User: My target is a C2H2-type domain-containing protein, and my binder is an antibody Fv.
Target: MFNIVGKLRCPVCAKPIQLEDKVFIDIINTVIHQKCYYQSPYYHIPKKDEGTFKKILLKYPFFIDC
Starting design: VH: QVQLVQSGAEVKKPGASVKVSCKASGYTFTDYYMHWVRQAPGQGLEWMGEIDPDTGKTNYNEKFKSRVTMTRDTSTSTVYMELSSLRSEDTAVYYCARLNYYGTLDLWGQGTTVTVSS VL: DIQMTQSPSSLSASVGDRVTITCRASQGISSYVAWYQQKPGKAPKLLIYSSSRLQTGVPSRFSGSGSGTDFTFTISSLQPEDIATYYCQQAYDPSKTFGQGTKLEIK

Backbone model:
């Protein structure tokens, strides 16, 4: 079901996103660690949603299929 | 057993508020978003909004945003939906439903009938 | 918001008939559509997810197909217990939108 675990990477830290990680979703559907979003001085794309990655995958199924 | 059990039927006057509860059992409450959907007599399903039971964060249908409040109590695995400034057109059955894989609502409460009459 | 236009609004068919219901999305939603059955006085029940995948415990006479904007729900051989209203739901966007429903009756 969740084959995307370890394949999708945070654009700020470049690390794989794990199921229990807290993430933001931005307005162009990028998944980013919450911590990385706040710590980056150069990431300016507005967020639209948030949650643990596992809940986000239920809510935005196109992340599973990509 | 996995279930959502809602509070009982309510009769309200116009201008009042109603608060409906939805108790989850048999699964990890905080792992799934909870949605609220209503259905007026003889009408279709209308999405009202969602709540993340872990954080309490909500996302409401714009139609209801000024009058709806969704909350939760993690210690009792219960979500609440409160609708204020009730009107006769708010007469409906109100359902809670769990969001699961592929954006589906796979588990539904039994529904709570709210009647708004003068 | 993504609108779901469901057709027909009602239909009547005989036991054993093949029944087809359609939904059209106002924008592309890939395969992310679900279909629900609602019997009178009951909560909706999930039948089909991801356009064509059967939910556990759902009889094989129920099926779905489609991608993009056009989706089809089929009952291959109508049974008396299939009297219900059927709804499609877009599952692409978190703000869930349902079709207006199709009331199915047995002749």
């Amino acid at each position: 079901m969740f084959n995307i675990v370890g394949k999708l990477r945070c654009p700020v830290c470049a690390k794989p996103i794990q199921l229990e990680d807290k993430v933001f979703i931005d307005i162009i559907n990028t998944v980013i660690h919450q911590k990385c979003y706040y710590q980056s001085p150069y990431y300016h794309i507005p967020k639209k949603d948030e949650g643990t990655f596992k809940k986000i995958l239920l809510k935005y199924p196109f992340f599973i299929d990509c | 057993q996995v279930q959502l059990v809602q509070s009982g039927a309510e009769v309200k006057k116009p201008g009042a508020s109603v608060k409906v509860s939805c108790k989850a059992s048999g699964y990890t409450f905080t792992d799934y978003y909870m949605h609220w959907v209503r259905q007026a007599p003889g009408q279709g399903l209308e999405w009202m909004g969602e709540i993340d039971p872990d954080t309490g964060k909500t996302n409401y249908n714009e139609k209801f945003k000024s009058r709806v409040t969704m909350t939760r109590d993690t210690s009792t695995s219960t979500v609440y939906m409160e609708l204020s400034s009730l009107r006769s057109e708010d007469t409906a059955v109100y359902y809670c439903a769990r969001l699961n894989y592929y954006g589906t609502l796979d588990l539904w409460g039994q529904g709570t009938t709210v009647t708004v009459s003068s | 918001d993504i609108q779901m236009t469901q057709s027909p609004s009602s239909l009547s068919a005989s036991v054993g008939d093949r029944v087809t219901i359609t939904c059209r999305a106002s924008q592309g939603i890939s395969s992310y559509v679900a279909w629900y059955q609602q019997k009178p006085g009951k909560a909706p029940k999930l039948l089909i997810y991801s356009s064509s995948r059967l939910q556990t415990g759902v009889p094989s006479r129920f099926s779905g197909s489609g991608s993009g904007t056009d989706f089809t729900f089929t009952i291959s051989s109508l049974q008396p217990e299939d009297i219900a209203t059927y709804y499609c739901q877009q599952a692409y966007d978190p703000s869930k939108t349902f079709g207006q429903g199709t009331k199915l009756e047995i002749k």
Where do they meet?

Advisor: Mainly along a helical stretch of the target, where Lys54, Lys55 and Lys59 mix with hydrophobic Leu58, Pro61 and Phe62. All structures and binding outcomes here are computed, not measured. Numbering runs sequentially along each chain; binder residues are marked heavy or light, and the rest are the target's.

User: Heavy Tyr32 touches Leu58, heavy Leu99 Lys59, and light Pro94 Lys59 and Tyr60. Is a variant with glutamine, phenylalanine and glutamate in their respective places the better binder?

Advisor: No, it is predicted far worse, with no reliable placement on the target. No single substitution can be blamed.

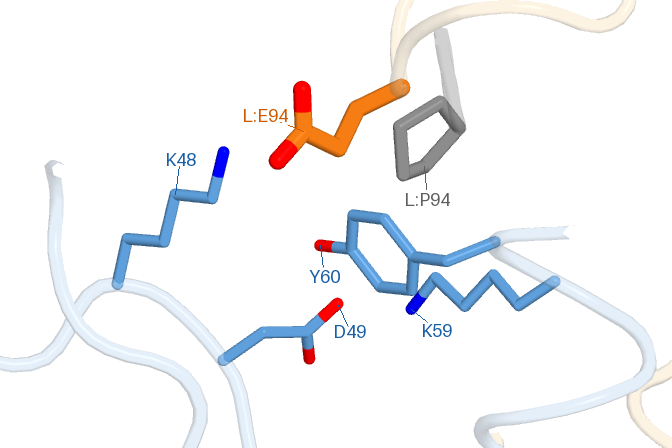
Glutamate (orange) in place of light Pro94 (gray), overlaid on the earlier pose near target Lys59 and Tyr60 (blue). The close-ups each come from a single predicted structure, whose polar contacts are dashed; a bond that most other predictions lack is treated as absent in the text.

User: Heavy Tyr33 hydrogen-bonds to Glu50's backbone and rests against Lys55 and Lys59; heavy Tyr101 grazes Leu58. With phenylalanine and leucine in their places, is binding stronger or weaker?

Advisor: Much weaker, in the prediction. Both new residues contact Leu58, but phenylalanine lacks the hydroxyl for the Glu50 bond, and heavy Tyr102 loses Pro61 and Asp65, suggesting that CDR-H3 shifts.

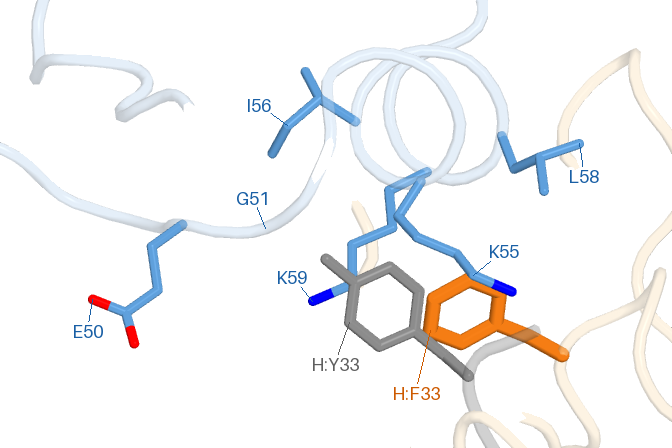
Phenylalanine in place of heavy Tyr33, near Glu50, Lys55 and Lys59.

User: Heavy Asn100 only brushes Leu58, as light Lys96 does Lys59. Do glycine and tyrosine in their places compromise binding?

Advisor: No, predicted binding roughly matches the start, which stays the best design so far. Both positions remain peripheral. Heavy Tyr101 gains Phe2 and Leu58 while light Tyr92 loses Phe62, perhaps an even trade.

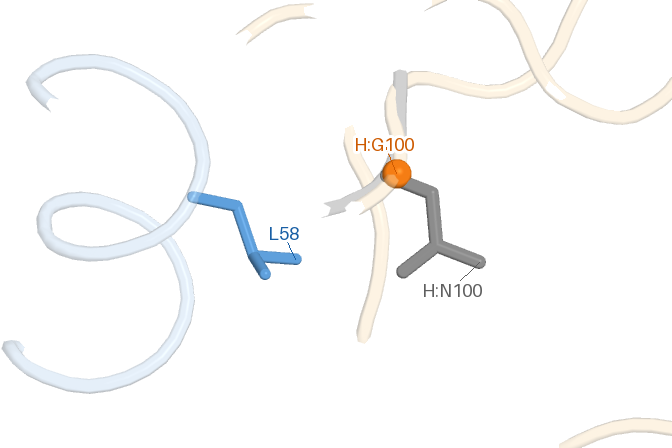
Glycine in place of heavy Asn100, near Leu58.

User: Take isoleucine in place of heavy Asn100, and arginine in place of light Tyr32, which lies against Pro61 and Phe62 and hydrogen-bonds to Asp65. Tighter or looser?

Advisor: Far looser, as modelled, with no dependable pose. Arginine may fit that hydrophobic patch less well than a ring, though its effect is not isolated.

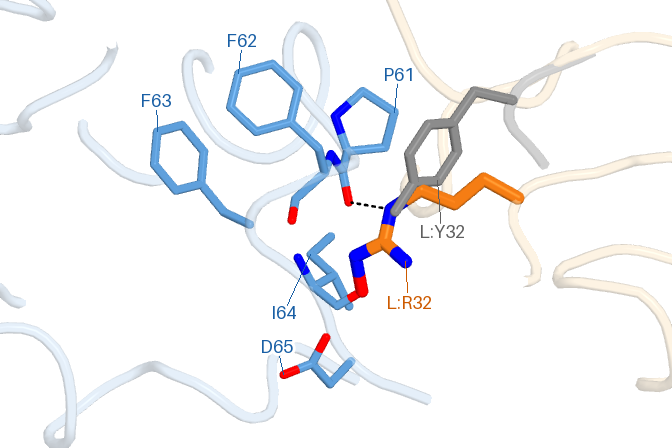
Arginine in place of light Tyr32, near Pro61, Phe62 and Asp65.

User: Heavy Gly103 shares a backbone hydrogen bond with Leu58. With lysine there, and leucine in place of light Pro94 beside Lys59, does the binder lose grip?

Advisor: Yes, its predicted grip loosens greatly, and no convincing complex emerges. A long, positive side chain may be hard to accommodate so near the target's backbone.

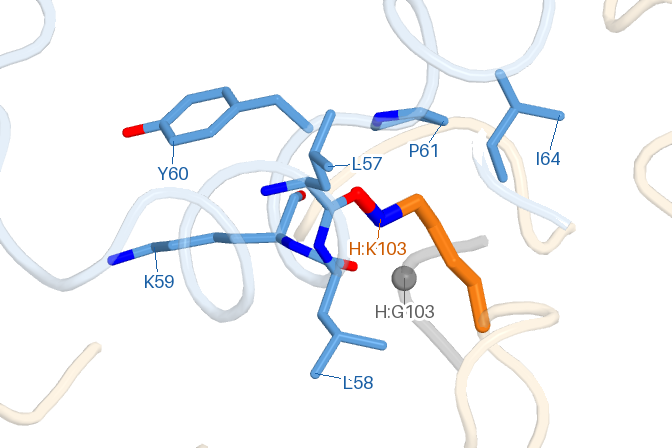
Lysine in place of heavy Gly103, near Leu58, Lys59 and Pro61.

User: Consider phenylalanine in place of heavy Leu99, leucine in place of heavy Asn100, and threonine in place of light Tyr92, which contacts Phe62. Should this bind worse?

Advisor: Yes, it is expected to bind far worse. With no trustworthy pose, crowding of Lys59 by the larger phenylalanine is only a guess.

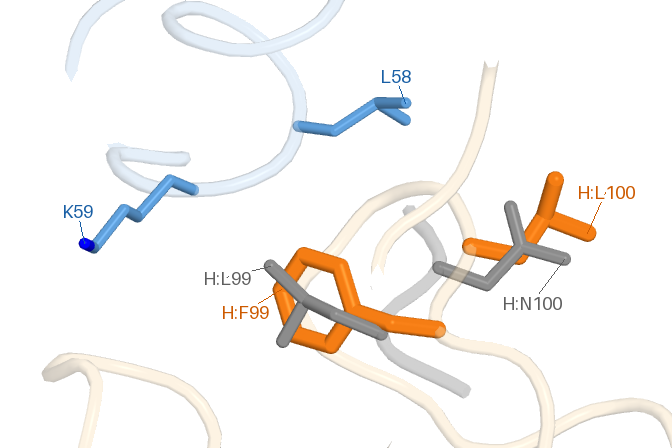
Phenylalanine and leucine in place of heavy Leu99 and heavy Asn100, near Leu58 and Lys59.

User: What about phenylalanine in place of heavy Leu99, with asparagine and isoleucine in place of light Tyr32 and light Tyr92, both touching Phe62? Is that better?

Advisor: No, predicted far worse, again without a settled pose. Every variant with this phenylalanine fares badly, but removing both rings from Phe62 could also be responsible.

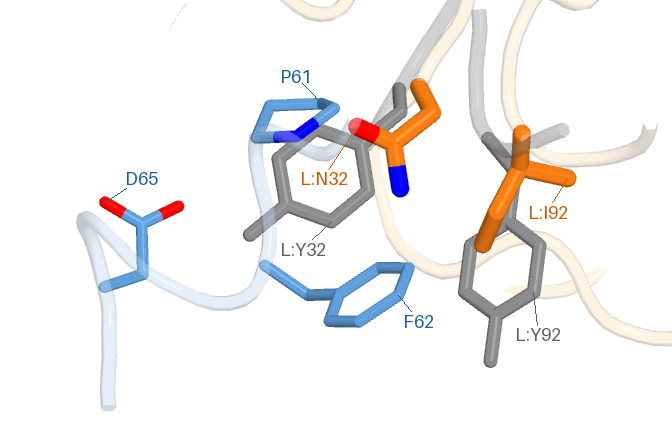
Asparagine and isoleucine in place of light Tyr32 and light Tyr92, overlaid on the earlier pose near Pro61 and Phe62.

User: Heavy Tyr33 and heavy Leu99 both meet Lys59, and heavy Lys57 meets Glu50. With threonine, proline and aspartate respectively, is binding stronger or weaker?

Advisor: Neither; it is computed to be comparable. Threonine touches Lys55, proline touches Leu58, and heavy Tyr101 gains Leu57 and Leu58. That packing may offset aspartate's repulsion from target Glu50 and a lost salt bridge between heavy Glu50 and target Lys59.

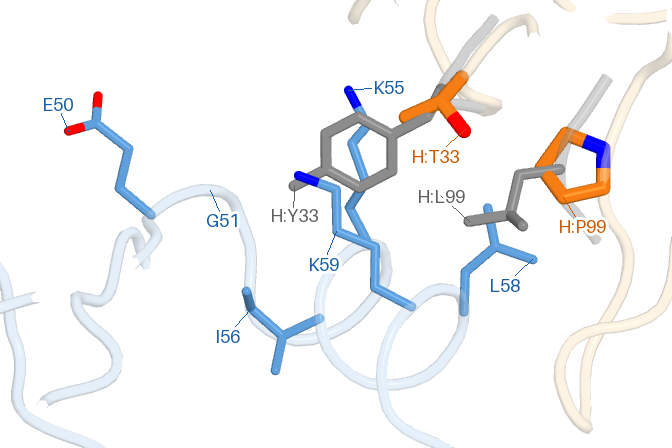
Threonine and proline in place of heavy Tyr33 and heavy Leu99, near Lys55, Leu58 and Lys59.

User: Combine phenylalanine in place of heavy Tyr33 with glycine and leucine in place of heavy Asn100 and heavy Tyr101, which both skim Leu58. Does that compromise binding?

Advisor: No, it is a predicted improvement, and all three carry forward. Phenylalanine keeps Lys55 and Lys59, while leucine reaches Phe2 and Leu58. Only the glycine separates this from the much weaker phenylalanine and leucine pair, so its flexibility probably lets the loop seat the leucine.

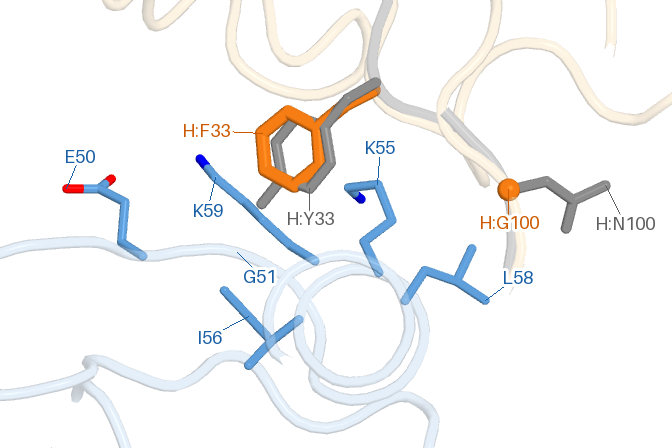
Phenylalanine and glycine in place of heavy Tyr33 and heavy Asn100, near Lys55, Leu58 and Lys59.

User: Light Tyr32 still holds Pro61, Phe62 and Asp65, and light Ala91 just reaches Pro61. With serine and tyrosine in their places, is binding tighter or looser?

Advisor: Much looser than the best design so far, by prediction, with no clear pose. Serine may leave a gap, or tyrosine may crowd Pro61.

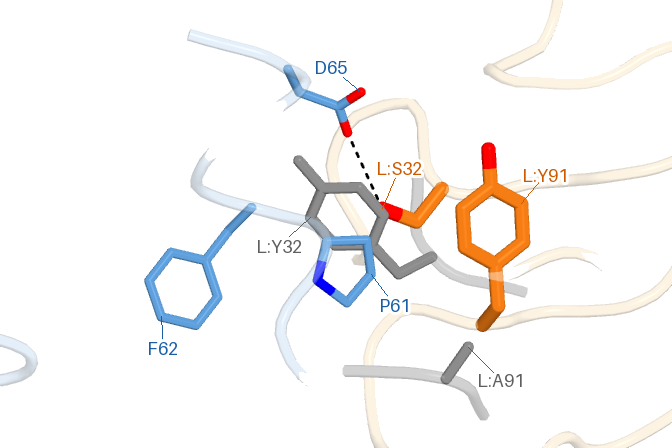
Serine and tyrosine in place of light Tyr32 and light Ala91, near Pro61 and Phe62.

User: Heavy Asp31 forms a salt bridge with Lys54, and heavy Tyr32 leans on Leu58. Do glycine in place of that tyrosine and glutamine in place of that aspartate cost grip?

Advisor: Yes, the modelled grip loosens sharply. Both replacements hardly reach the target, and heavy Leu101 loses Leu58. The missing charge pair and packing probably outweigh a new salt bridge from heavy Lys57 to Asp49.

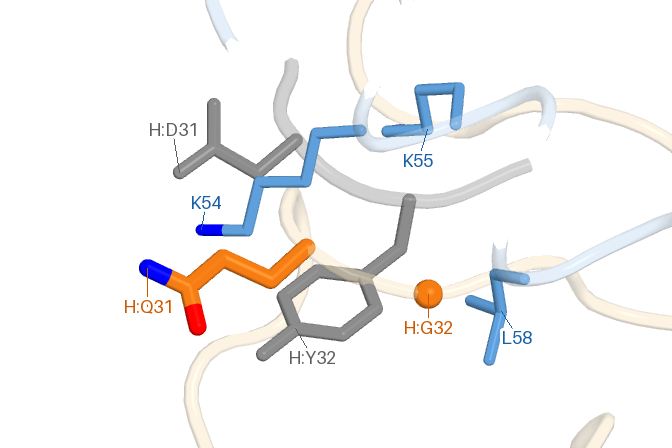
Glutamine and glycine in place of heavy Asp31 and heavy Tyr32, near Lys54 and Leu58.

User: Heavy Tyr102 touches Pro61 and hydrogen-bonds to Asp65; light Lys96 has no lasting contact. Should glycine and tyrosine in their places bind worse?

Advisor: No, the variant is expected to bind better, and both are kept. Heavy Gly102 makes a backbone hydrogen bond with Leu58, and heavy Leu101 and light Tyr49 reach Ile64, while light Tyr96 only grazes Lys59. Shedding the ring may let CDR-H3 settle closer, though neither substitution is tested alone.

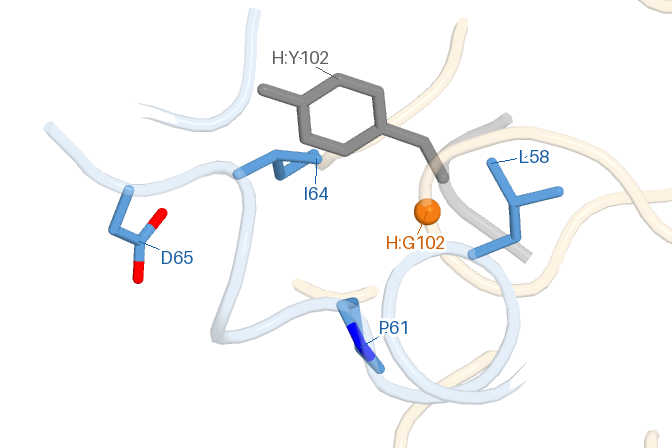
Glycine in place of heavy Tyr102, near Leu58, Pro61 and Ile64.

User: Is it better with arginine in place of light Tyr32, on Pro61, Phe62 and Asp65, and glycine in place of light Tyr96, near Lys59?

Advisor: No, predicted far worse, although arginine keeps the packing and forms a salt bridge with Asp65. Glycine makes no steady contact, heavy Gly102 loses its Leu58 bond, and light Tyr49 leaves Ile64. Either tyrosine may be supporting the neighbouring loops.

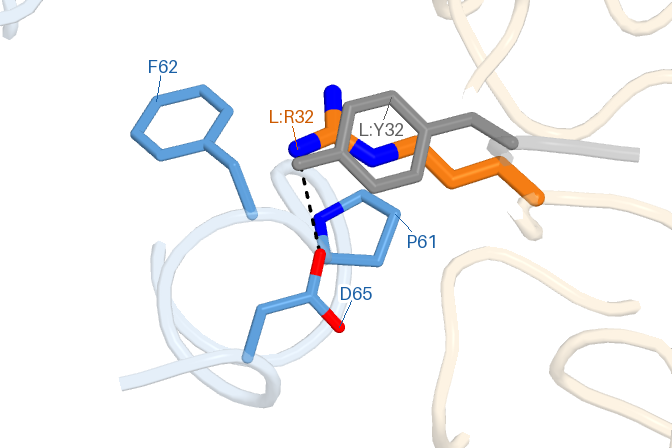
Arginine in place of light Tyr32, near Pro61, Phe62 and Asp65.

User: Heavy Thr30's backbone bonds to Lys55, while heavy Asp31 and heavy Asp52 pair with Lys54 and Lys55. With phenylalanine, tyrosine and glycine in their places, stronger or weaker?

Advisor: Weaker, as computed. Tyrosine lies against Thr52 and Lys54, but the other two scarcely touch. New hydrogen bonds from heavy Asp54 to Thr52 apparently cannot repay the lost salt bridges.

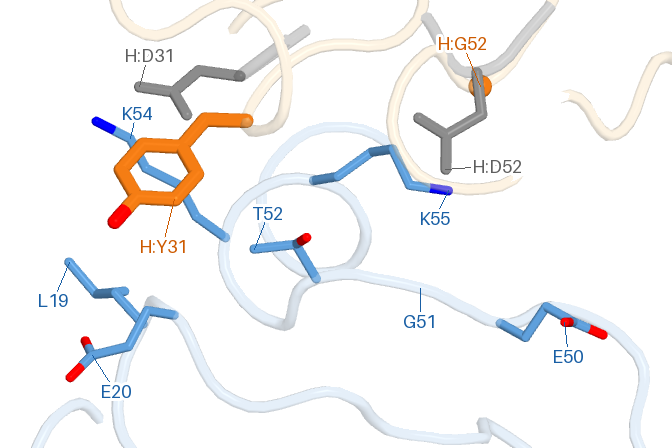
Tyrosine and glycine in place of heavy Asp31 and heavy Asp52, near Lys54 and Lys55.

User: Heavy Leu99 contacts Lys59, and heavy Gly103 bonds to Leu58. Do valine and proline in their places compromise binding?

Advisor: Yes, severely in the prediction, leaving no credible pose. Proline has no backbone amide hydrogen to donate and restricts the loop, a plausible cause, though valine may contribute.

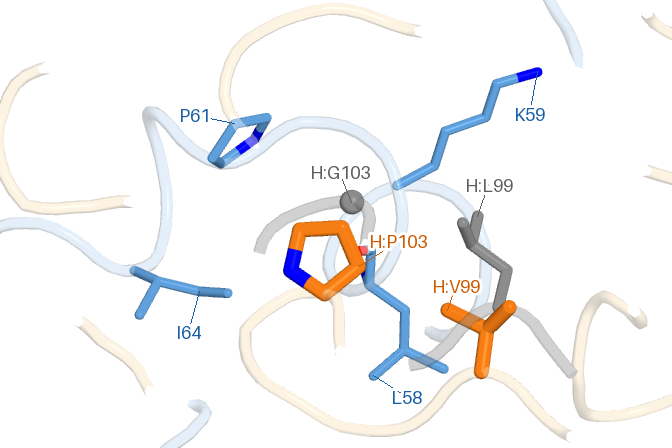
Proline and valine in place of heavy Gly103 and heavy Leu99, near Leu58 and Lys59.

User: Take glutamine in place of heavy Asn59, which barely reaches Asp49 and Lys59, and serine in place of heavy Gly103, bonded to Leu58. Tighter or looser?

Advisor: Tighter, as predicted, and both are kept. The longer glutamine hydrogen-bonds to Asp49. Serine preserves the Leu58 bond, adds one to Lys59's backbone, and nestles against Lys59 and Pro61. Together these seem to outweigh light Tyr32 losing its Asp65 bond.

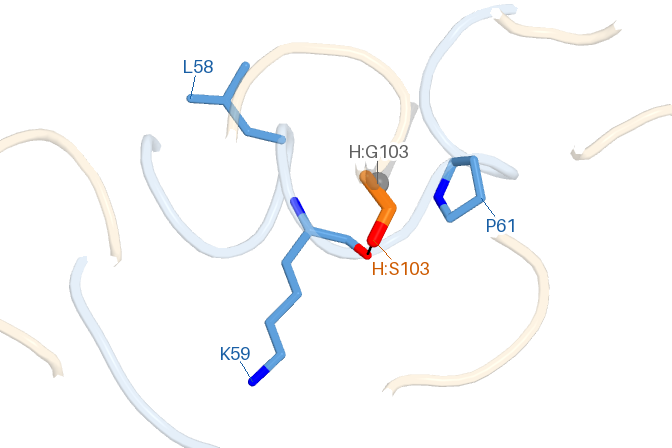
Serine in place of heavy Gly103, near Leu58, Lys59 and Pro61.

User: Which design is best overall?

Advisor: That one, predicted to bind far better than the start. It carries heavy Phe33, Gln59, Gly100, Leu101, Gly102 and Ser103, plus light Tyr96.
Final design: VH: QVQLVQSGAEVKKPGASVKVSCKASGYTFTDYFMHWVRQAPGQGLEWMGEIDPDTGKTQYNEKFKSRVTMTRDTSTSTVYMELSSLRSEDTAVYYCARLGLGSTLDLWGQGTTVTVSS VL: DIQMTQSPSSLSASVGDRVTITCRASQGISSYVAWYQQKPGKAPKLLIYSSSRLQTGVPSRFSGSGSGTDFTFTISSLQPEDIATYYCQQAYDPSYTFGQGTKLEIK

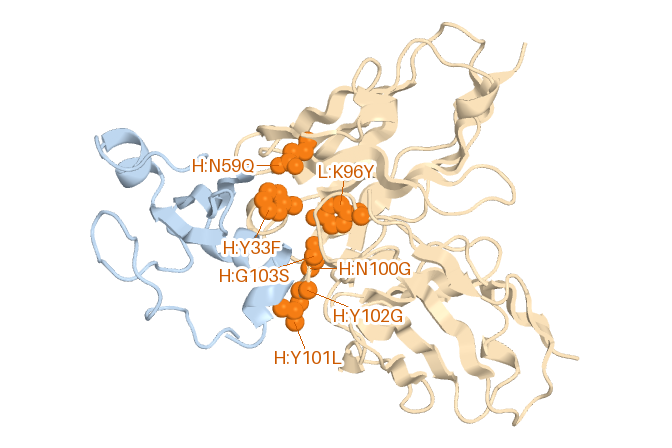
The final complex, with the target pale blue, the binder pale orange and changed side chains as orange spheres.

User: What does this target want from a binder?

Advisor: The predictions favor acids facing its lysines: heavy Asp31 at Lys54, heavy Asp52 at Lys55 and heavy Glu50 at Lys59, although one comparable variant does without that last bridge. They also favor rings at heavy 32 and 33 against Leu58 and the lysine stems, tyrosine at light 32 over Pro61 and Phe62, and a hydrogen-bond donor at heavy 59 that reaches Asp49.

In CDR-H3, they favor a leucine at heavy 101 for Phe2, Leu58 and Ile64, with small residues at heavy 100, 102 and 103, the last two bonding to Leu58's backbone. They disfavor variants that strip the acids facing Lys54 and Lys55, replace light Tyr32, or put phenylalanine at heavy 99 or lysine or proline at heavy 103. Since these substitutions come in groups, each preference is an inference that depends on its neighbours.